Interviewer: How does a minibinder grip a surface that mixes long, charged side chains with small nonpolar patches? That is the problem posed by this site on a bacterial DUF2202 domain-containing protein.

The target is: MMRVADAMAEALDDEYKAIATYESVLAAFGPVRPFVNIVEAERRHAGALLRLYERRGLTPPRDRWSGSVPAPASVKDACAAGVTAEVENAALYDRLLAAVSGDAEVARVFTNLRDASQQRHLPAFRRCLEGGGGPDAGPVRRGHGRRQGRRNGRGGTCLAH

The starting binder is: MLKEVSKVYEVTEEMKELVIAYLLSALGKNAKVSGDTVTVKEGLYNLVLVFEDGTVRFTASSTENTEESIEDYIDDMADDLKYAVLIELERRQ

Predicted complex (target, then binder):
């Protein structure tokens, strides 16, 4: 049985790897979607994990990824790598959540990280890979009559739903 | 130059307390609380949350990003907060 501290270390290492990877993409290609948003989420998630270490008086493992991840050859390649990484996160968090099932505080953080990965980040990388990365379809016949002029949308939902 | 997007969500007082606690915990010095306002700085984004009358307004801005990226940032932040708060509320049952 994996210990809670070992599970926390695996989660944090994965977040550091994600951050370093997305930083390399942003350095190479500028503030491109979805990397420009997702890197901030991964930083928040690493912060939440570091807070667990602090509250428990534990020393977190060092970031072994910062500055050491080469940029992919293109944004499309970066999005394909993002899909792969987020798909792998499902199995990672299934195992980590089993290991911390007796620790509600850690399980709560891990559940948030898994759900962000599977419900927001993975679909965003898939949209990038599948919908935005192809060559132009030719001339400007893309005016399909779908107009979505919205700037001040309401969220419309309760934050806790 | 400066682009800005706002979204409004319903929130209870308990959810407000949990949102604030999460932001301070996860962001440290990059989140500041003053009364019913939380200000956040993350990378190229500035975010202000204003709590009032059972709602919270997210207003995010950036000089370097499109409105679409700013809206995506709000959506991702709101989702992050929603899951953190929902998990804690379920635990308290």
């Amino acid at each position: 049985m994996m210990r809670v501290a070992d599970a926390m270390a695996e989660a944090l290492d994965d977040e550091y790897k994600a951050i370093a990877t997305y930083e390399s993409v942003l350095a190479a290609f500028g503030p491109v979607r979805p990397f420009v948003n997702i890197v901030e989420a991964e930083r928040r998630h690493a912060g939440a994990l570091l807070r667990l270490y602090e509250r428990r008086g534990l020393t977190p493992p060092r970031d072994r990824w910062s500055g050491s991840v080469p940029a992919p050859a293109s944004v499309k390649d970066a999005c394909a790598a993002g899909v792969t990484a987020e798909v792998e996160n499902a199995a990672l968090y299934d195992r980590l959540l089993a290991a911390v099932s007796g620790d509600a505080e850690v399980a709560r953080v891990f559940t948030n990280l898994r759900d962000a990965s599977q419900q927001r980040h993975l679909p965003a990388f898939r949209r990038c890979l599948e919908g935005g990365g192809g060559p132009d379809a030719g001339p400007v016949r893309r005016g399909h009559g779908r107009r979505q002029g919205r700037r001040n949308g309401r969220g419309g939902t309760c934050l806790a739903h | 130059m400066l682009k800005e997007v706002s979204k409004v969500y319903e929130v209870t007082e308990e959810m407000k307390e949990l949102v604030i606690a999460y932001l301070l915990s996860a962001l440290g010095k990059n989140a500041k609380v003053s009364g019913d306002t939380v200000t956040v700085k993350e990378g190229l984004y500035n975010l202000v949350l204003v709590f009032e009358d059972g709602t919270v307004r997210f207003t995010a801005s950036s000089t370097e990003n499109t409105e679409e990226s700013i809206e995506d940032y709000i959506d991702d932040m709101a989702d992050d907060l929603k899951y953190a708060v929902l998990i804690e509320l379920e635990r308290r049952q």

Designer: Every structure and binding effect here is computed, not measured. The binder's second helix lies against the target's helices, while its first strand pairs with a target loop. Each design modifies the incumbent, the best so far.

Interviewer: What comes of valine 5 to glutamate, aspartate 75 to tryptophan and aspartate 76 to tyrosine?

Designer: They are expected to reduce affinity greatly. On the second helix, Asp76 forms salt bridges with target Arg44 and Arg120 and a hydrogen bond with His121. Neutral tyrosine only rests against target Asn37 and Arg120, and the binder shifts. That probably matters most, since the other two positions offer little contact.

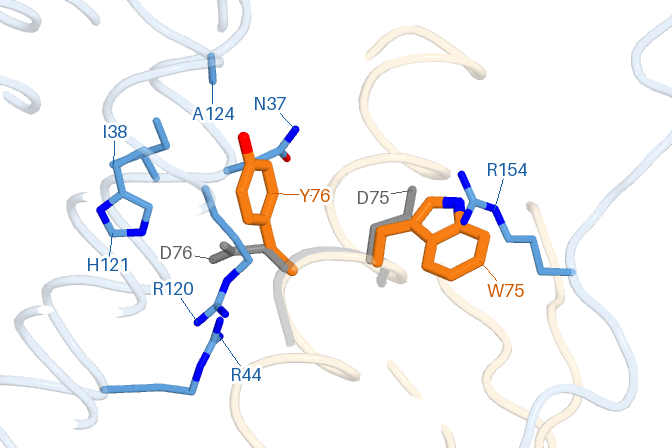
Aspartate 76 to tyrosine and aspartate 75 to tryptophan near target Arg44 and Arg120, with old side chains gray, new ones orange and target residues blue. Throughout, dashed lines are the polar contacts of just the one model drawn; only those that persist from model to model count as bonds in the text.

Interviewer: And glutamate 10 to arginine, glutamate 42 to aspartate and alanine 84 to leucine?

Designer: Reduced affinity is expected. Position 10's backbone hydrogen bonds move from target Thr157 and Leu159 to Ala160. Asp42 keeps a salt bridge to target Arg44, and Leu84 meets target Ala48. The binder repositions, but no single substitution can be blamed.

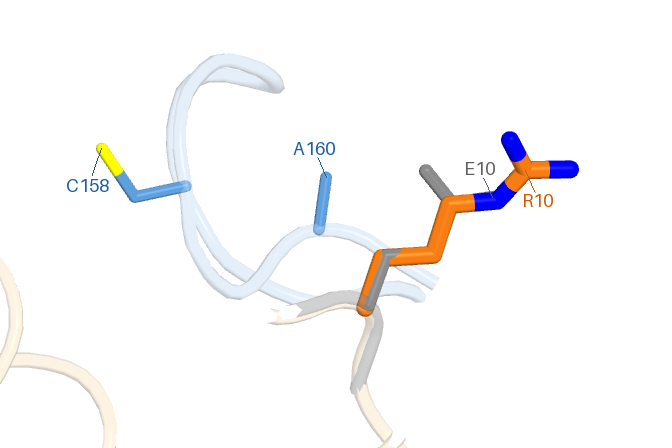
Glutamate 10 to arginine, with target Cys158 and Ala160.

Interviewer: Lysine 7 to histidine, glutamate 71 to histidine and alanine 84 to methionine?

Designer: This design is also expected to reduce affinity. These positions hardly engage the target before or after, so the cost may be indirect: binder Asp72 loses its salt bridge to target Arg33.

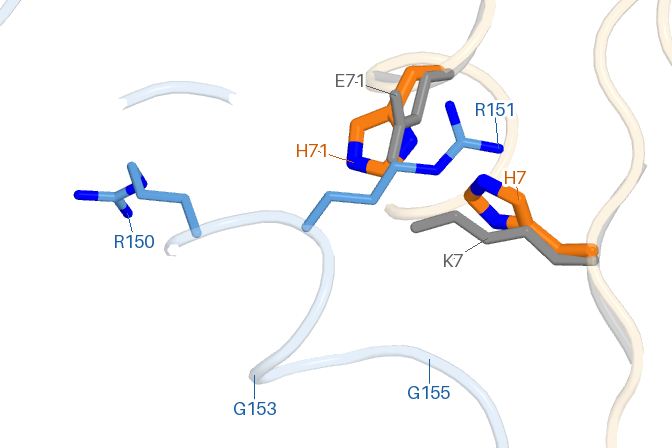
Glutamate 71 to histidine and lysine 7 to histidine, with target Arg150 and Gly153.

Interviewer: What about serine 6 to arginine, glutamate 42 to arginine and aspartate 80 to glutamate?

Designer: Expected affinity falls sharply, and the binder cannot be placed reliably. In the incumbent, Glu42 and Asp80 both pair with target Arg44. Reversing one charge and lengthening the other side chain could disrupt that arrangement.

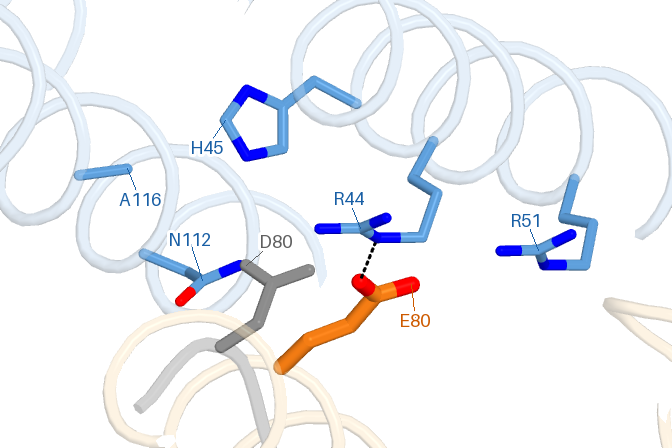
Aspartate 80 to glutamate, with target Arg44, His45 and Asn112.

Interviewer: Glutamate 42 to asparagine, alone?

Designer: That is expected to reduce affinity. On the third strand, Glu42 sits near the like charge of target Glu40. Asparagine removes that repulsion but also the bridge to target Arg44, and the binder moves. The bridge apparently outweighs the repulsion.

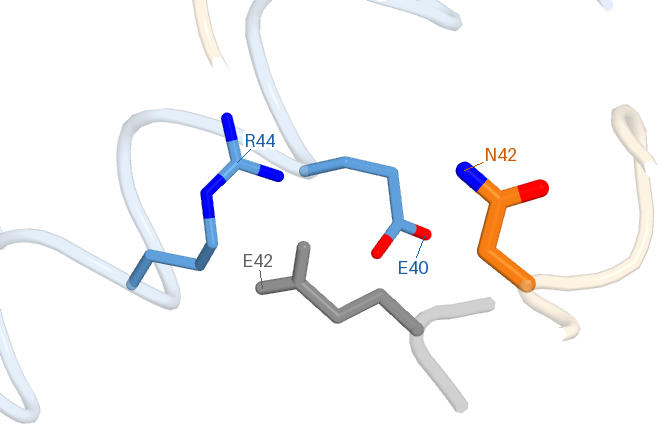
Glutamate 42 to asparagine, with target Glu40 and Arg44.

Interviewer: Glutamate 42 to arginine, with glutamate 68 to lysine and glutamate 88 to aspartate?

Designer: A large reduction in affinity is expected, with no dependable binding geometry. Two acids turn positive against an arginine-rich surface, and shortening Glu88 may strain its salt bridge to target Arg108.

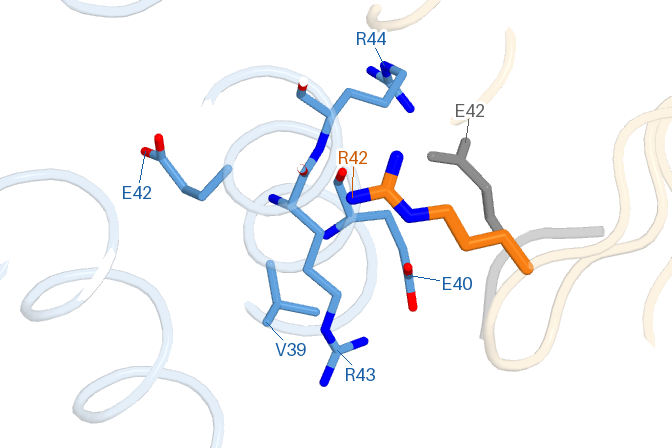
Glutamate 42 to arginine, with target Glu40, Arg43 and Arg44.

Interviewer: How about glutamate 10 to arginine, alanine 26 to lysine and aspartate 72 to histidine?

Designer: Together they are expected to reduce affinity markedly. Arg10 preserves the backbone pairing, but Lys26, on the first helix, brings positive charge near target Arg51. His72 gives up the bridge to target Arg33 and lies against Ile38 and Arg120 as the binder shifts. Both charge changes plausibly hurt.

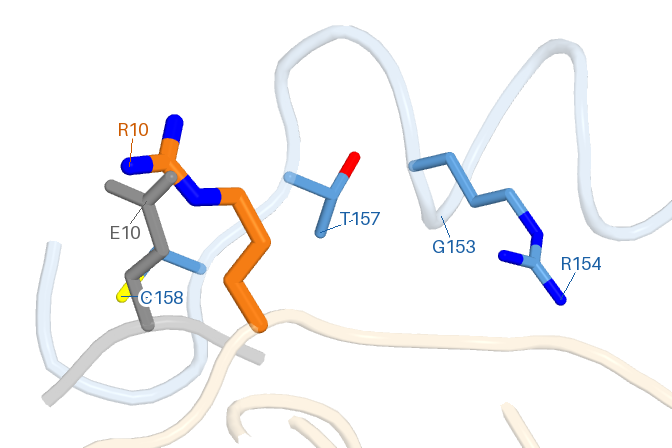
Glutamate 10 to arginine, with target Thr157 and Cys158.

Interviewer: Glutamate 42 to tyrosine?

Designer: Predicted affinity drops. The ring lies against target Glu40 but cannot form the salt bridge to Arg44. As with asparagine, the binder shifts, suggesting that this acid helps position it.

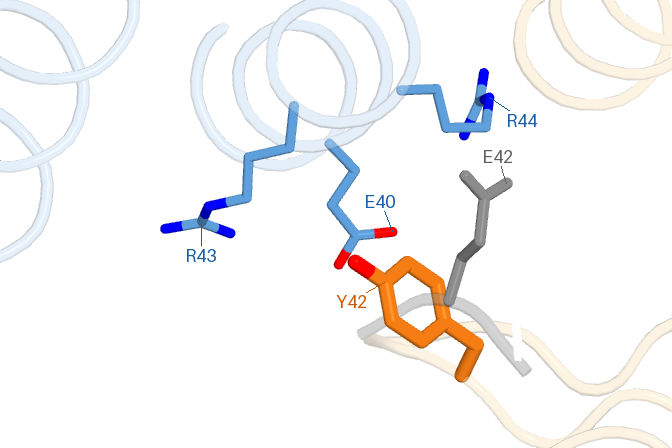
Glutamate 42 to tyrosine, with target Glu40, Arg43 and Arg44.

Interviewer: Leucine 27 to methionine?

Designer: This is expected to enhance affinity, and the design becomes the incumbent. Both residues press against target Arg44 from the first helix, though unbranched methionine may fit more easily. Elsewhere, binder Tyr22 gains a hydrogen bond to target Arg51, and binder Tyr83 gains contact with target Thr111.

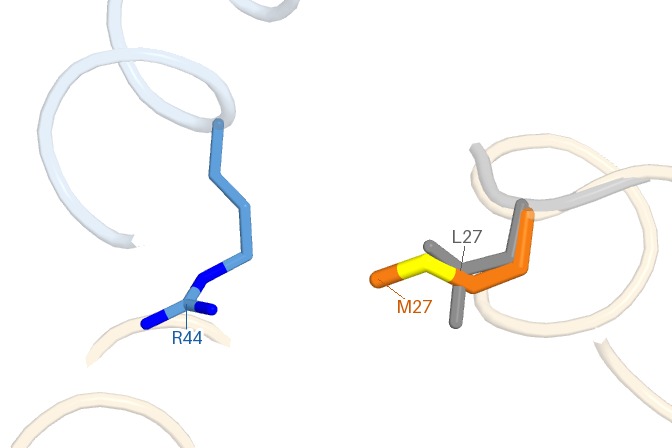
Leucine 27 to methionine, with target Arg44.

Interviewer: Serine 69 to histidine, aspartate 75 to methionine and tyrosine 83 to asparagine?

Designer: Against the new incumbent, they are expected to reduce affinity greatly. His69 still meets target Arg33, and position 75 loses only a glancing contact. Asn83, however, lacks tyrosine's contact with target Thr111 and hydrogen bond to Asp115, so losing the ring's reach is a likely cause.

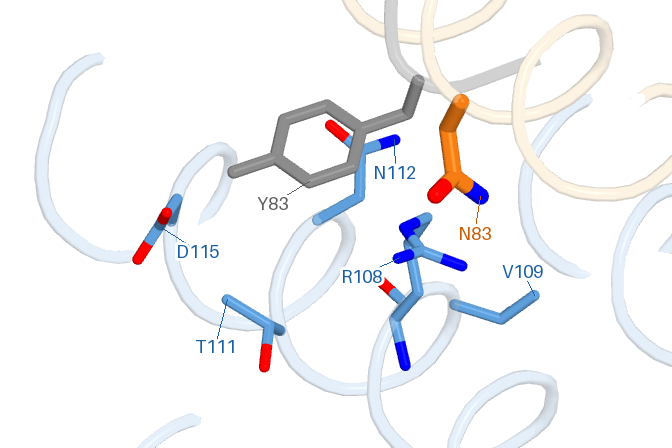
Tyrosine 83 to asparagine, with target Arg108, Thr111, Asn112 and Asp115.

Interviewer: Glutamate 4 to glutamine?

Designer: Affinity is expected to stay about the same, so the incumbent stands. Neither residue makes lasting target contact from this first-strand position.

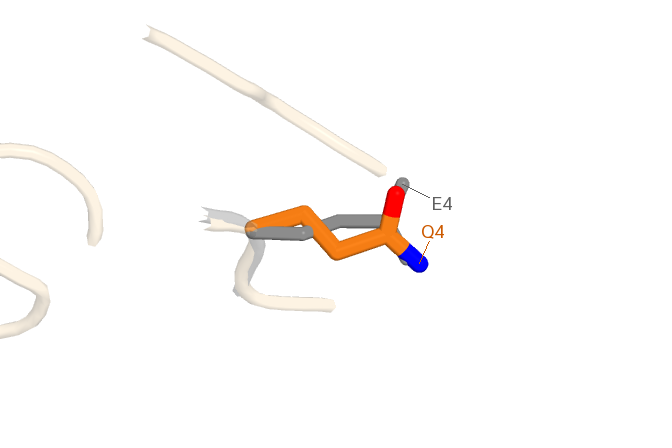
Glutamate 4 to glutamine, with no target residue near enough to draw.

Interviewer: Lysine 7 to tyrosine, methionine 15 to phenylalanine and aspartate 72 to histidine?

Designer: The prediction is much lower affinity, without a trustworthy placement. Met15 nestles against target Cys158, Leu159 and Ala160, where a rigid ring may not fit, and histidine again removes the acid facing target Arg33. Their effects cannot be separated.

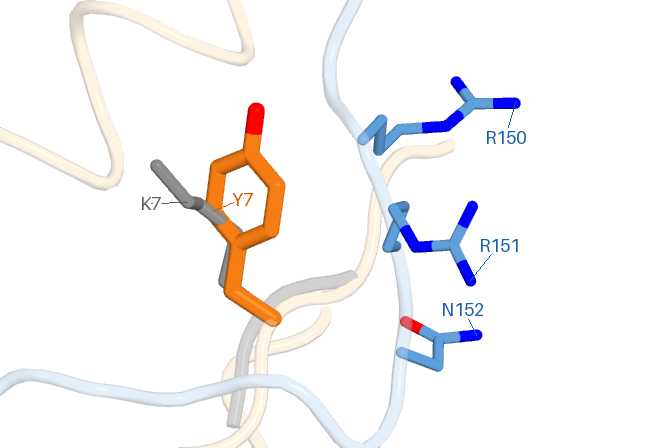
Lysine 7 to tyrosine, with target Arg150, Arg151 and Asn152.

Interviewer: Glutamate 68 to glutamine, serine 69 to glutamate and leucine 81 to isoleucine?

Designer: These are expected to enhance affinity, and all three join Met27 in the incumbent. On the second helix, Glu69 now forms a salt bridge with target Arg33, while Gln68 leaves it and binder Asp72 switches to target Arg127. Ile81 reaches target Leu159, which leucine does not. The gain may come from charge pairing, packing or both.

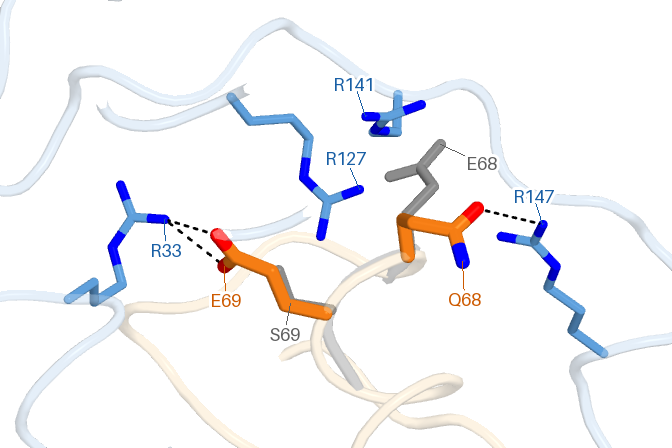
Glutamate 68 to glutamine and serine 69 to glutamate, with target Arg33 and Arg127.

Interviewer: Leucine 44 to lysine?

Designer: It is expected to reduce affinity steeply. This loop leucine lies against target Arg33 and Val36. Lysine retains only the valine contact, perhaps because the arginine repels it.

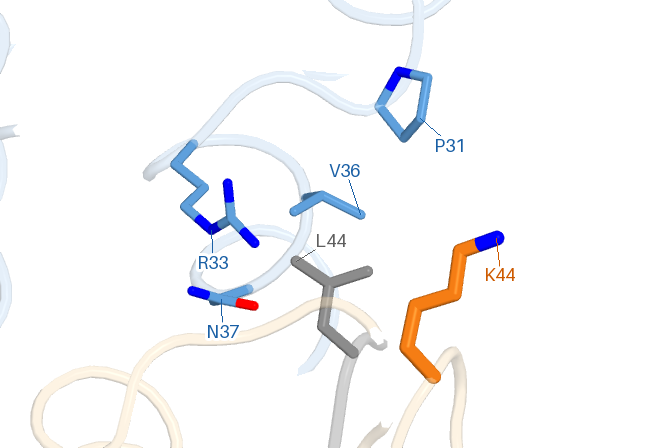
Leucine 44 to lysine, with target Arg33 and Val36.

Interviewer: Tyrosine 45 to asparagine?

Designer: Enhanced affinity is expected, so the substitution is kept. On the fourth strand, tyrosine rests against target Asn37, which asparagine merely grazes, and binder Glu64 loses a backbone hydrogen bond to target Arg33. The contacts do not explain this gain.

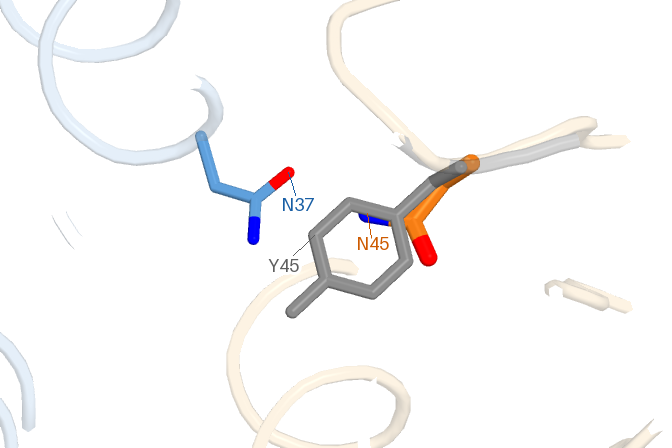
Tyrosine 45 to asparagine, with target Asn37.

Interviewer: Which design ranks highest overall?

Designer: That one, carrying Met27, Asn45, Gln68, Glu69 and Ile81. Together they are expected to enhance affinity greatly over the start, and the interface is modelled with confidence.

Its sequence is: MLKEVSKVYEVTEEMKELVIAYLLSAMGKNAKVSGDTVTVKEGLNNLVLVFEDGTVRFTASSTENTEQEIEDYIDDMADDIKYAVLIELERRQ

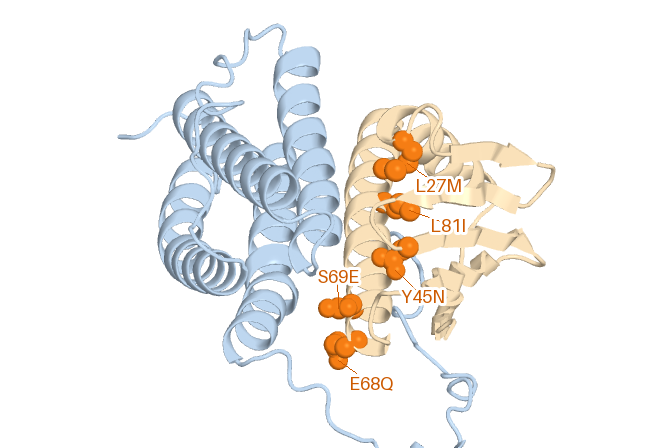
The final complex, target pale blue and binder pale orange, with side chains that differ from the start as orange spheres.

Interviewer: So what does this target want?

Designer: The predictions favor binder acids facing target arginines: Glu42 and Asp80 at Arg44, Glu69 at Arg33, Asp72 at Arg127, and Asp76 and Asp79 at Arg120. They also favor nonpolar packing from binder Met27 and Leu44, and probably a ring at position 83. The target loop around Leu159 is held by backbone pairing from binder Glu10 and packing from Tyr9 and Met15. They argue against neutralizing or reversing the paired acids, and against adding positive charge beside target Arg33, Arg44 or Arg51.